Side-chain changes in a minibinder against a YgiT-type zinc finger protein

The target is a YgiT-type zinc finger domain-containing protein from the Bacillus cereus group, and the sequence used here may be one domain of it.

Target sequence: MSKYEKPKCDCGEELVYWTQPVQTLVYRINKSGRKAKKPYRNGILIEGCVDRLVCDKCESEYDIEFDEKSRVIRGGVYSY

Starting minibinder, 92 residues: GLEELKEVIKRVKDPELKFILGHYLMKLFMAQAKERKRAAPFVNHTAYTLIGALKQMKFPSKEDKELAKEYVRLVKQYAREVYGVEIEEELN

Predicted structure:
């Protein structure tokens, strides 16, 4: 019976979940030709495509993977 | 497969919805590069977060909402047929 262990960097530090969520924002273009300062539509915030696990100590980055119980586990070295 | 999802996206008029559906389709393509054991939980996560995102939307038209529901149905079908994953969450 396996106990869940938090994902760790190769250096031994616990990894953090780095997320760069995305949001659609829509702006009018003013008569001056500049983008308005405030959007008139704020889309919903959704999870990013480049989310990853990061070591705060050595800055190593890993893919986010999930086990069969949807718990976070470490994947391979992150590739952009 | 995933081609049916592309066809639904083409019919969507709202640019935000079109982007969201395309964004999650990209994640499903990313799963194809994974080993099956890792891909199935990833697809499960992707499907639940897609549905959660769509539940937050204010759909600009009934037609786009129906396309989002069809997209979810096709994602659930794909997850079941390809990965053996049953997604119970619904978009209503």
């Amino acid at each position: 019976m396996s106990k869940y262990e938090k994902p760790k960097c190769d250096c031994g530090e616990e990894l953090v979940y780095w997320t760069q969520p995305v949001q659609t924002l829509v702006y009018r273009i003013n008569k001056s030709g500049r983008k308005a300062k405030k959007p008139y539509r704020n889309g919903i915030l959704i999870e990013g495509c480049v989310d990853r696990l990061v070591c705060d100590k050595c800055e190593s980055e890993y893919d986010i993977e999930f086990d069969e119980k949807s718990r976070v586990i470490r994947g391979g070295v992150y590739s952009y | 497969g995933l081609e049916e999802l592309k066809e639904v996206i083409k019919r969507v008029k709202d640019p935000e919805l079109k982007f969201i559906l395309g964004h999650y389709l990209m994640k499903l393509f990313m799963a194809q590069a994974k080993e099956r054991k890792r891909a199935a939980p990833f697809v499960n996560h992707t499907a639940y977060t897609l549905i959660g995102a769509l539940k937050q939307m204010k759909f600009p038209s009934k037609e786009d909402k129906e396309l989002a529901k069809e997209y979810v149905r096709l994602v659930k079908q794909y997850a079941r047929e390809v990965y053996g994953v049953e997604i119970e969450e619904e978009l209503n």

Much of the site lies in target loops, where the hydrophobic Val22, Ile44, Ile46 and Cys49 sit alongside the charged Arg41 and Glu47. A target strand adds the aromatic Phe66, flanked by the acidic Glu65 and Asp67. All structures here are predicted, and every binding outcome is computed from them rather than measured.

In the starting binder, helix 2 lies along the target loops, using Glu16, Phe19, Ile20, His23, Met26 and Lys27. Helix 3 meets the target strand through Arg38, Pro41 and His45, and reaches the loops with His45, Thr49 and Gln56. Below, residues belong to the binder unless they are identified as the target's.

1. Per the model, changing Gln56 to Glu probably leaves recognition of the target intact. This helix 3 residue rests against target Ile44 as either an amide or an acid, two side chains of nearly the same shape. Arg38 loses its hydrogen bond to the backbone of target Phe66 and Met57 slips away from target Ile44, at no evident cost. The starting design is retained.

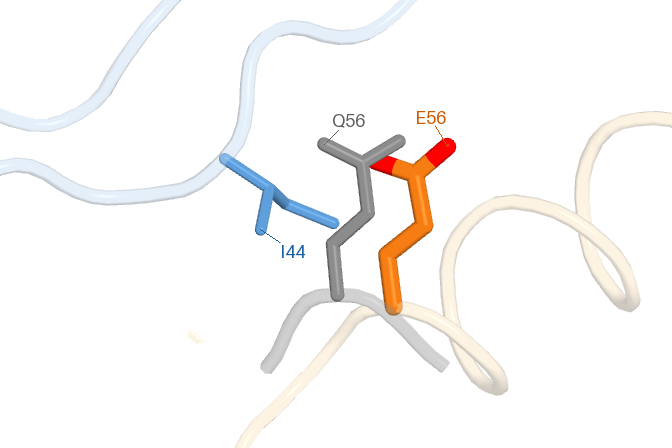
Gln56 to Glu beside target Ile44, with the old side chain gray, the new one orange and target residues blue, as in all the close-ups. Throughout, dashed lines are the polar contacts of just the one model drawn; the text follows the consensus of the predictions, so the two can differ.

2. Predicted affinity for the Arg38 to Leu mutant goes up. On helix 3, arginine lies against target Glu65 and hydrogen-bonds to the backbone of target Phe66, while leucine keeps only the packing. Nearby, Lys34 gains a salt bridge to target Glu65 and Phe42 meets target Phe66; farther off, Ile20 reaches target Ile46. The shorter, nonpolar side chain may let its neighbors settle against the strand. Leu38 is carried forward.

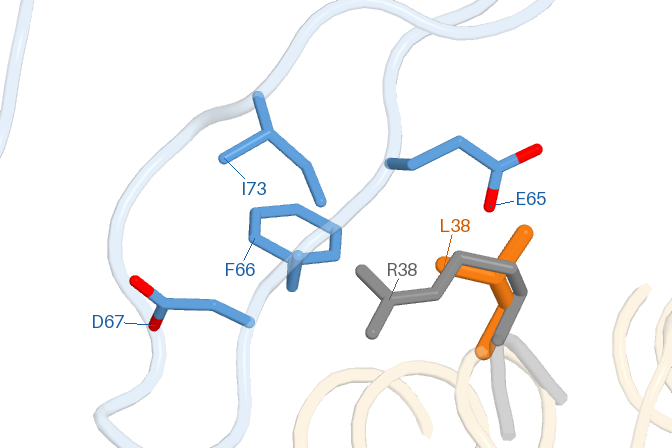
Arg38 to Leu, with target Glu65, Phe66, Asp67 and Ile73.

3. With Pro41 to Arg and His45 to Asn, modelled binding comes out far weaker than for the best design so far. Before the changes, both helix 3 residues touch target Phe66, and His45 also hydrogen-bonds to target Glu47. The mutant cannot be placed reliably on the target, so its contacts are unknown and neither change can be singled out. Both are dropped.

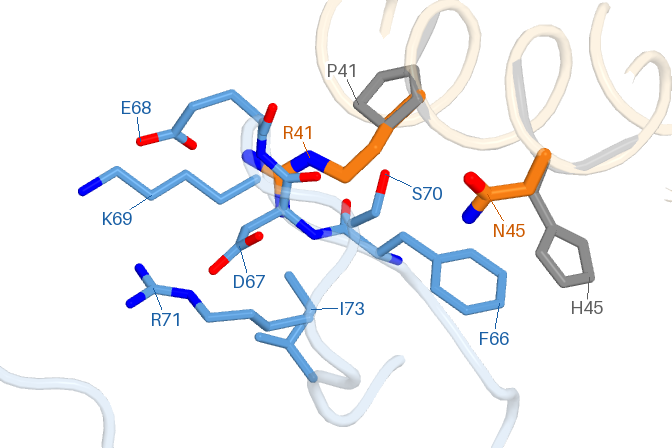
Pro41 to Arg and His45 to Asn, laid onto the earlier design's pose near target Phe66, Asp67, Glu68 and Ser70.

4. Changing Phe42 to Leu is predicted to be unfavorable for binding. Leucine still reaches target Phe66 from helix 3, but a flat aromatic ring probably makes the better partner for that residue. His45 stops packing against target Glu47, and a new salt bridge from Lys34 to target Asp63 does not make up the difference. Phe42 stays.

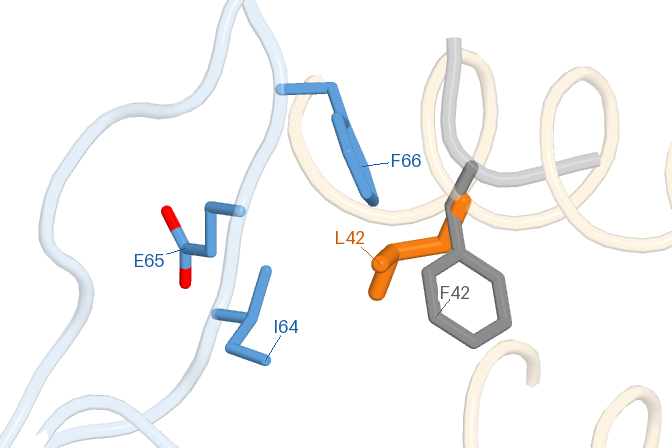
Phe42 to Leu, with target Ile64, Glu65 and Phe66.

5. The mutant combining Phe19 to Met, Lys27 to Arg and Pro41 to Arg is predicted to be a far worse binder. On helix 2, Met19 keeps contact with target Val22 and adds target Ile46, while Arg27 preserves the salt bridge to target Glu47. Arg41 gains a hydrogen bond to the backbone of target Phe66 and reaches target Glu68. These plausible contacts do not explain the large decline, and none of the changes is kept.

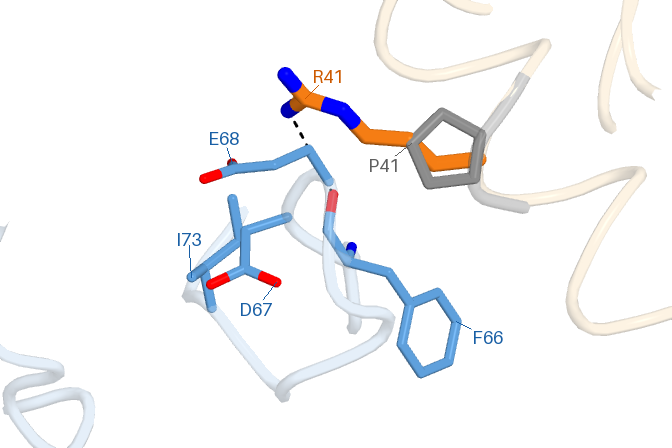
Pro41 to Arg, with target Phe66, Asp67, Glu68 and Ile73.

6. Upon changing Leu38 to Trp, Pro41 to Lys and His45 to Trp, the complex is expected to form less readily. Trp38 extends to target Gly75 and Gly76, Lys41 leaves target Phe66 and Asp67 for target Glu65, and Trp45 lacks histidine's hydrogen bond to target Glu47. Lys34 also switches its salt bridge from target Glu65 to target Asp63. The bulky rings may shift helix 3 along the strand, though the effects cannot be separated. The mutant is set aside.

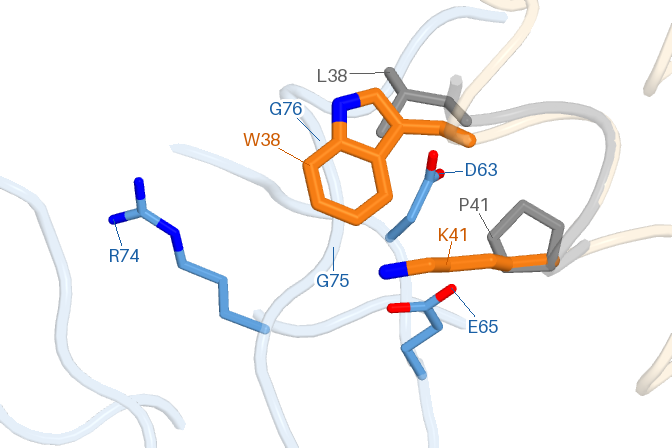
Leu38 to Trp and Pro41 to Lys near target Asp63, Glu65, Gly75 and Gly76, with the old binder laid onto the new pose.

7. Per the model, combining Lys27 to Arg, Leu38 to Ile and Met57 to Gln probably impairs recognition of the target severely. Beforehand, Lys27 pairs with target Glu47, Leu38 lies against target Glu65, and the loop residue Met57 grazes target Arg41 and Ile44. No dependable bound arrangement emerges for the mutant, leaving the cause open. The best design so far still carries only Leu38 as a change.

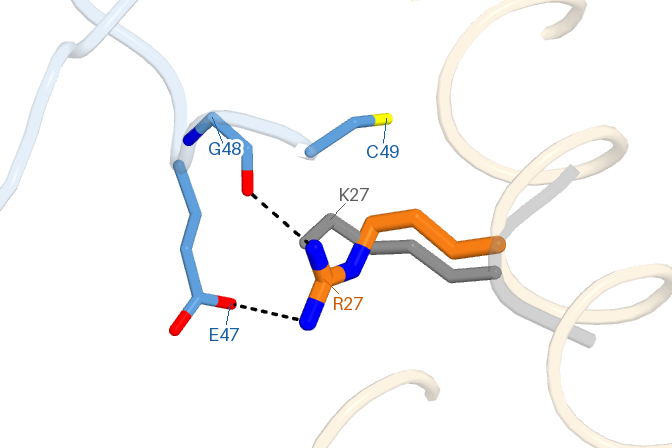
Lys27 to Arg, with target Glu47, Gly48 and Cys49.

8. Predicted affinity for the mutant with Pro41 to Asn, Thr49 to Asn and Gln56 to Glu goes up. Asn41 keeps proline's packing and adds a hydrogen bond to the backbone of target Phe66, which a proline side chain cannot make. Asn49 retains the hydrogen bond to target Glu47 and now also rests against it, while His45 lets go of that residue. Glu56 stays on target Ile44. Since Glu56 alone is neutral in mutant 1, the asparagines are the likelier contributors, but neither is isolated. All three changes are carried forward.

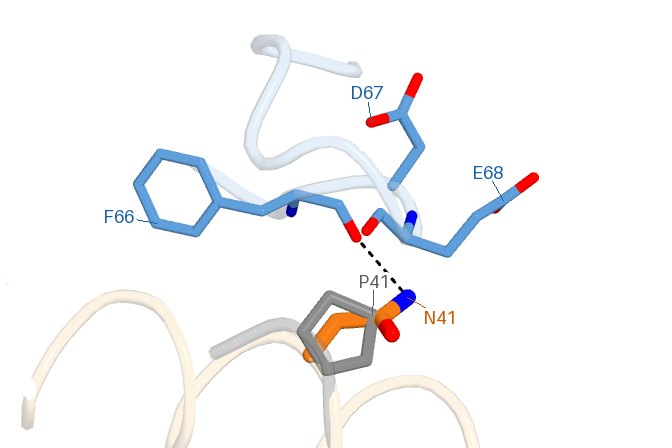
Pro41 to Asn, with target Phe66, Asp67 and Glu68.

9. With Gln32 to Phe and Met57 to Phe, computed binding comes out stronger than for the best design so far. Position 32, on helix 2, has no lasting contact with the target in either form. Phe57 sits against target Ile44, which methionine only brushes, and Tyr24 gains contact with target Ile46. Better cover of these hydrophobic residues is a reasonable explanation, although an indirect effect of Phe32 remains possible. Both changes are kept.

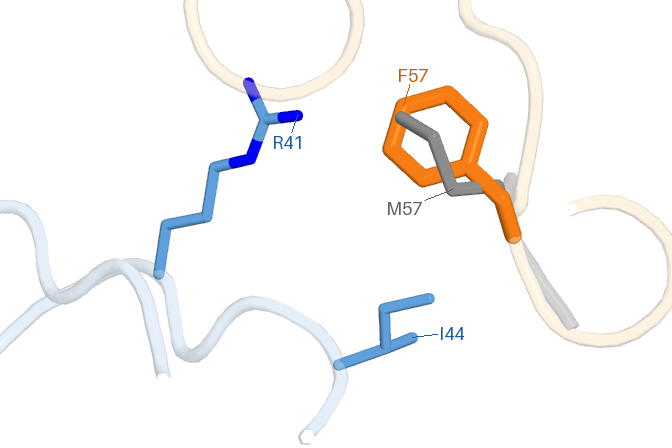
Met57 to Phe, with target Arg41 and Ile44.

10. Changing His45 to Arg is predicted to be strongly unfavorable. Arginine stays against target Phe66 and adds a hydrogen bond to the backbone of target Ile64. However, Asn41 loses its bond to the backbone of target Phe66, and Lys34 trades target Glu65 for target Asp63. The longer side chain seems to make its own contact at its neighbors' expense. His45 stays.

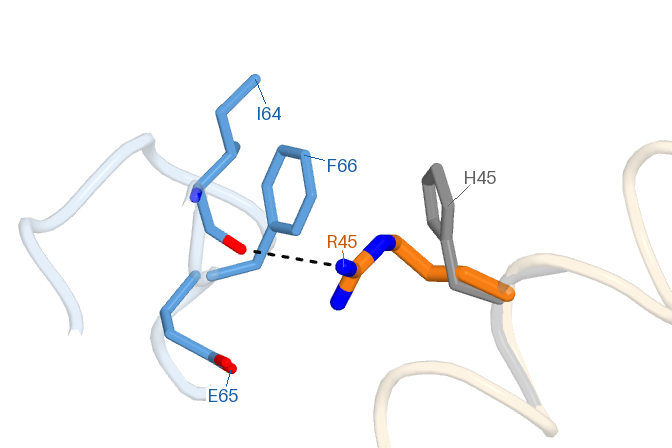
His45 to Arg near target Ile64, Glu65 and Phe66, with the old binder laid onto the new pose.

11. The mutant with Asn41 to Glu and Ala53 to Met is modelled as a far worse binder. Glu41 gives up the hydrogen bond to the backbone of target Phe66 and lies against target Asp67 and Glu68, where like charges may repel. Met53, on helix 3, contacts target Ile44 and Ile46, which alanine scarcely reaches, while Glu56 loses target Ile44. Either change could contribute, and both are discarded.

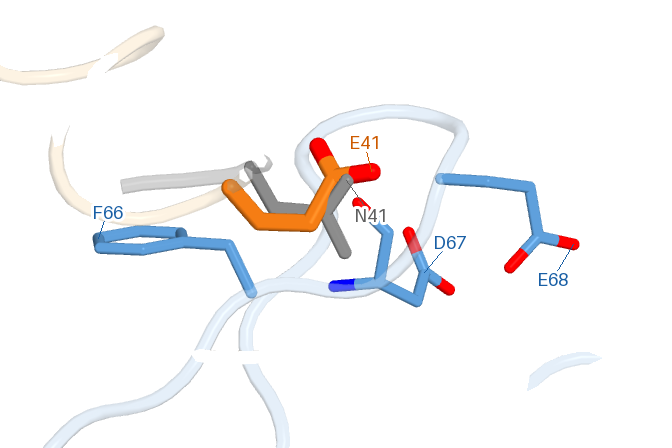
Asn41 to Glu, with target Phe66, Asp67 and Glu68.

12. Upon changing Asn49 to Ser, the complex is expected to form about as readily. Serine keeps the hydrogen bond to target Glu47 without asparagine's packing, suggesting that a small polar side chain is enough. Among the surrounding shifts, His45 regains its bond to target Glu47, Lys27 loses its salt bridge there, and Phe42 leaves target Phe66. The best design so far keeps Asn49.

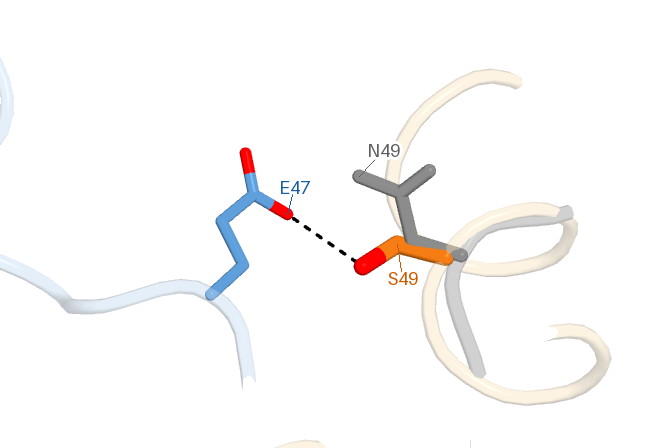
Asn49 to Ser beside target Glu47.

13. Per the model, Lys37 to Glu probably leaves recognition of the target intact. Neither side chain makes a persistent contact from this helix 3 position, which is presumably why even a reversal of charge matters little. The change is not adopted.

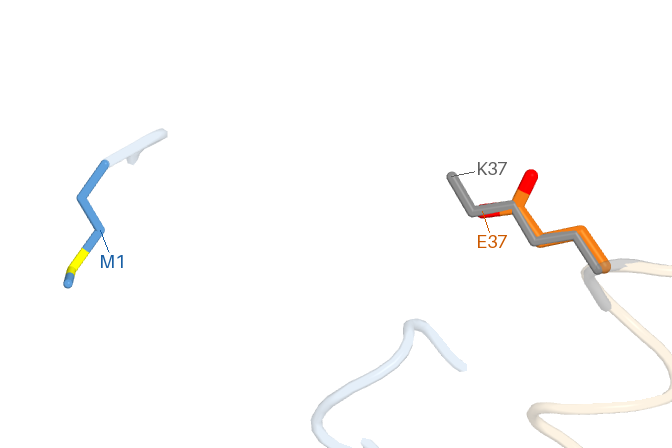
Lys37 to Glu, with target Met1.

14. Predicted affinity for the mutant with Phe42 to Leu, His45 to Arg and Ala53 to Val goes down. Leu42 loses touch with target Phe66, Arg45 remains against it, and Val53 gains packing with target Ile44 and Ile46. The salt bridge from Lys34 to target Glu65 disappears. Leu42 and Arg45 each fare poorly alone, so they probably account for the decline. Nothing is carried forward.

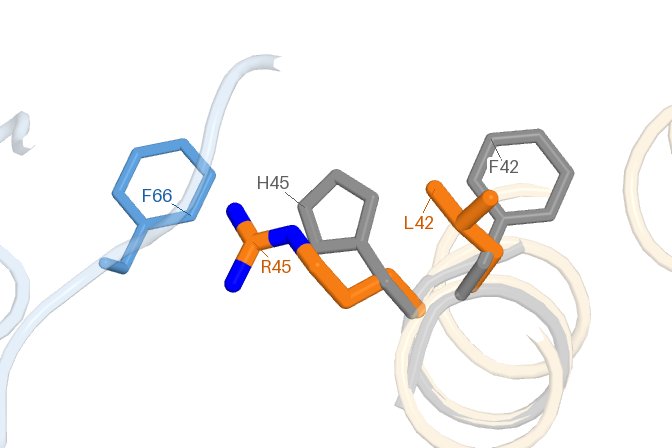
His45 to Arg and Phe42 to Leu beside target Phe66, with the old binder laid onto the new pose.

15. With Lys27 to Tyr, Ala53 to Leu and Glu56 to Lys, modelled binding comes out far weaker than for the best design so far. Tyr27 hydrogen-bonds to the backbone of target Glu47 and Gly48 but, being uncharged, cannot replace lysine's salt bridge. Lys56 stays on target Ile44. Leu53 reaches target Ile44 and Ile46 as Ile20 and Tyr24 lose their contacts there. Lost charge pairing and crowding are both possible causes, and the mutant is dropped.

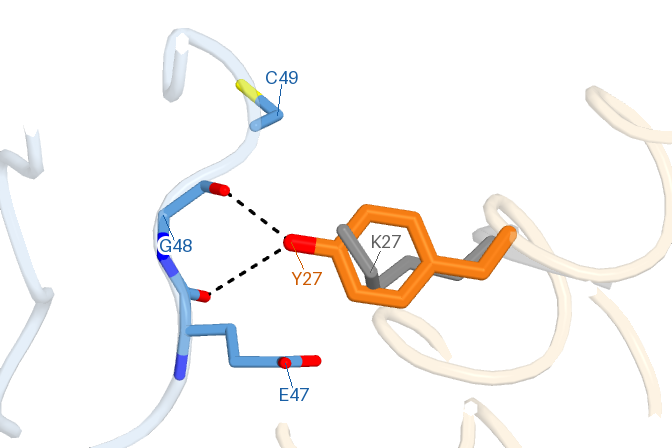
Lys27 to Tyr, with target Glu47, Gly48 and Cys49.

16. Changing Leu38 to Glu is computed to be unfavorable. Where leucine offers a nonpolar surface to target Glu65, glutamate brings one negative charge close to another. Repulsion is the likely reason, and Leu38 stays.

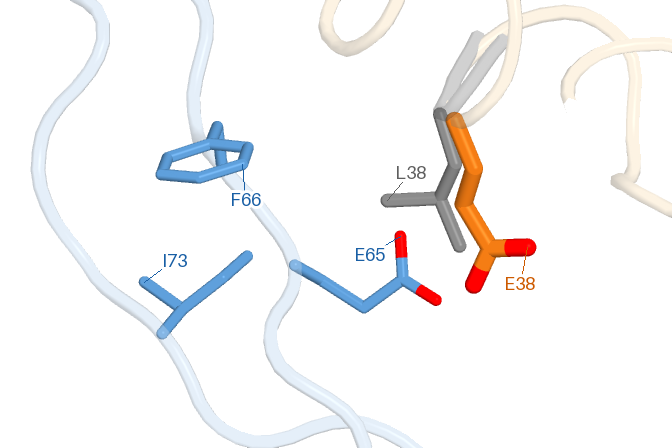
Leu38 to Glu, with target Glu65, Phe66 and Ile73.

17. His23 to Trp is predicted to be a roughly neutral change. On helix 2, both rings lie against target Ile46 and Cys49 and hydrogen-bond to the backbone of target Glu47. Tryptophan also touches target Val22 and Gly48, but histidine apparently supplies what is needed already. His23 is retained.

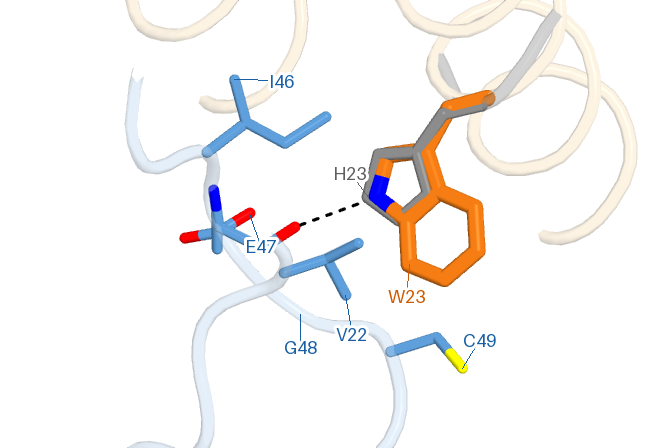
His23 to Trp, with target Val22, Ile46, Glu47, Gly48 and Cys49.

18. Upon changing Ala53 to Ile, the complex is expected to form about as readily. Isoleucine closes the distance to target Ile44 and Ile46, but Ile20 moves from the former to the latter, and His45 replaces Asn49 in hydrogen-bonding to target Glu47. The added bulk appears to redistribute contacts without a net benefit. Ala53 stays.

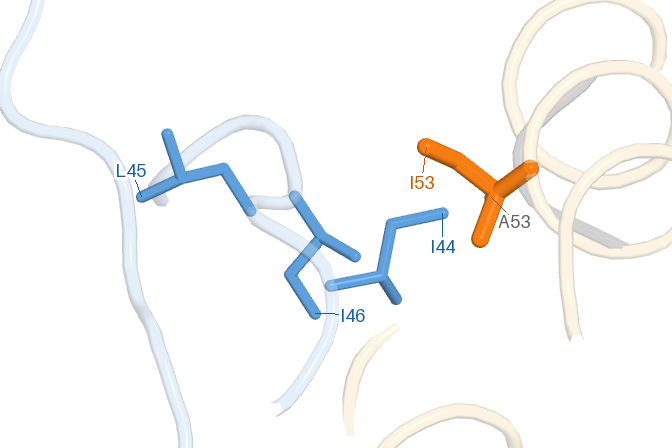
Ala53 to Ile, with target Ile44, Leu45 and Ile46.

19. Per the model, Asp14 to Glu together with His23 to Glu probably impairs recognition of the target severely. In its loop, Glu14 preserves the salt bridge to target Arg41. Glu23 still touches target Ile46 but loses target Cys49 and the hydrogen bond to the backbone of target Glu47. Replacing a ring with an acid near that target glutamate is the likelier cause, though it is not tested alone. Neither change is kept.

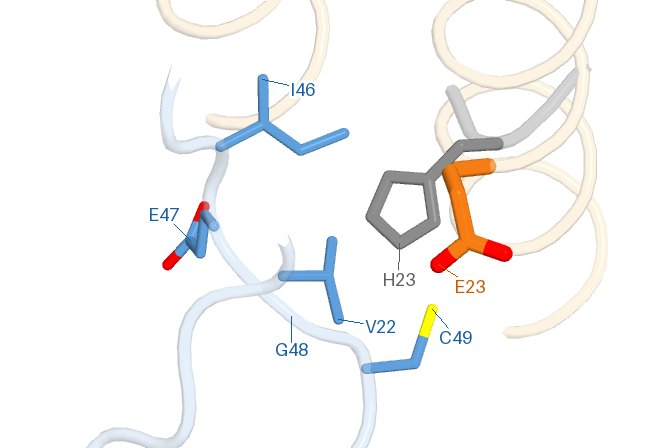
His23 to Glu, with target Val22, Ile46, Glu47, Gly48 and Cys49.

The best design overall is mutant 9, which carries Gln32 to Phe, Arg38 to Leu, Pro41 to Asn, Thr49 to Asn, Gln56 to Glu and Met57 to Phe. It is predicted to bind far better than the starting design, and its interface is modelled with confidence.

Final sequence: GLEELKEVIKRVKDPELKFILGHYLMKLFMAFAKERKLAANFVNHTAYNLIGALKEFKFPSKEDKELAKEYVRLVKQYAREVYGVEIEEELN

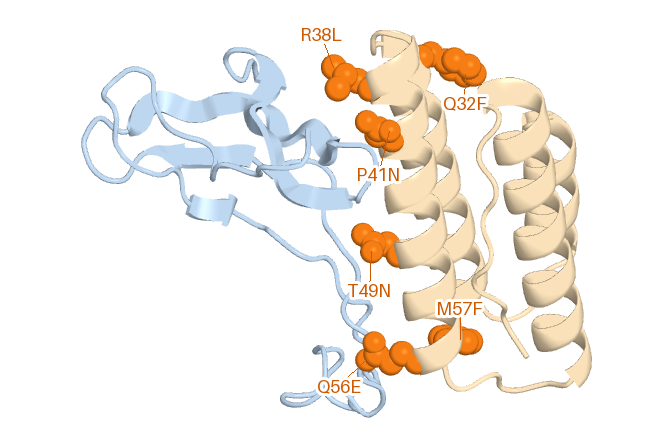
The whole final complex, with the target pale blue, the binder pale orange and the side chains that differ from the start as orange spheres.

Along the target strand, the predictions favor leucine at binder position 38 over either arginine or glutamate, with Lys34 supplying the charge partner for target Glu65. Around target Phe66 they favor the rings of Phe42 and His45, and disfavor leucine at 42 and especially arginine at 45. Position 41 appears to suit a small neutral amide that can bond to the target backbone. Every mutant with a charge there fares worse, although each also carries other changes.

Along the target loops, the favored design pairs the acids Asp14 and Glu16 with target Arg41, and covers target Val22, Ile44 and Ile46 with Phe19, Ile20, Tyr24 and Phe57. Near target Glu47, the predictions support a hydrogen-bonding ring at 23, a small polar residue at 49 and, more tentatively, lysine at 27. Extra bulk at 23 or 53 brings no predicted gain, and a larger side chain is best avoided where its new contacts displace those of its neighbors.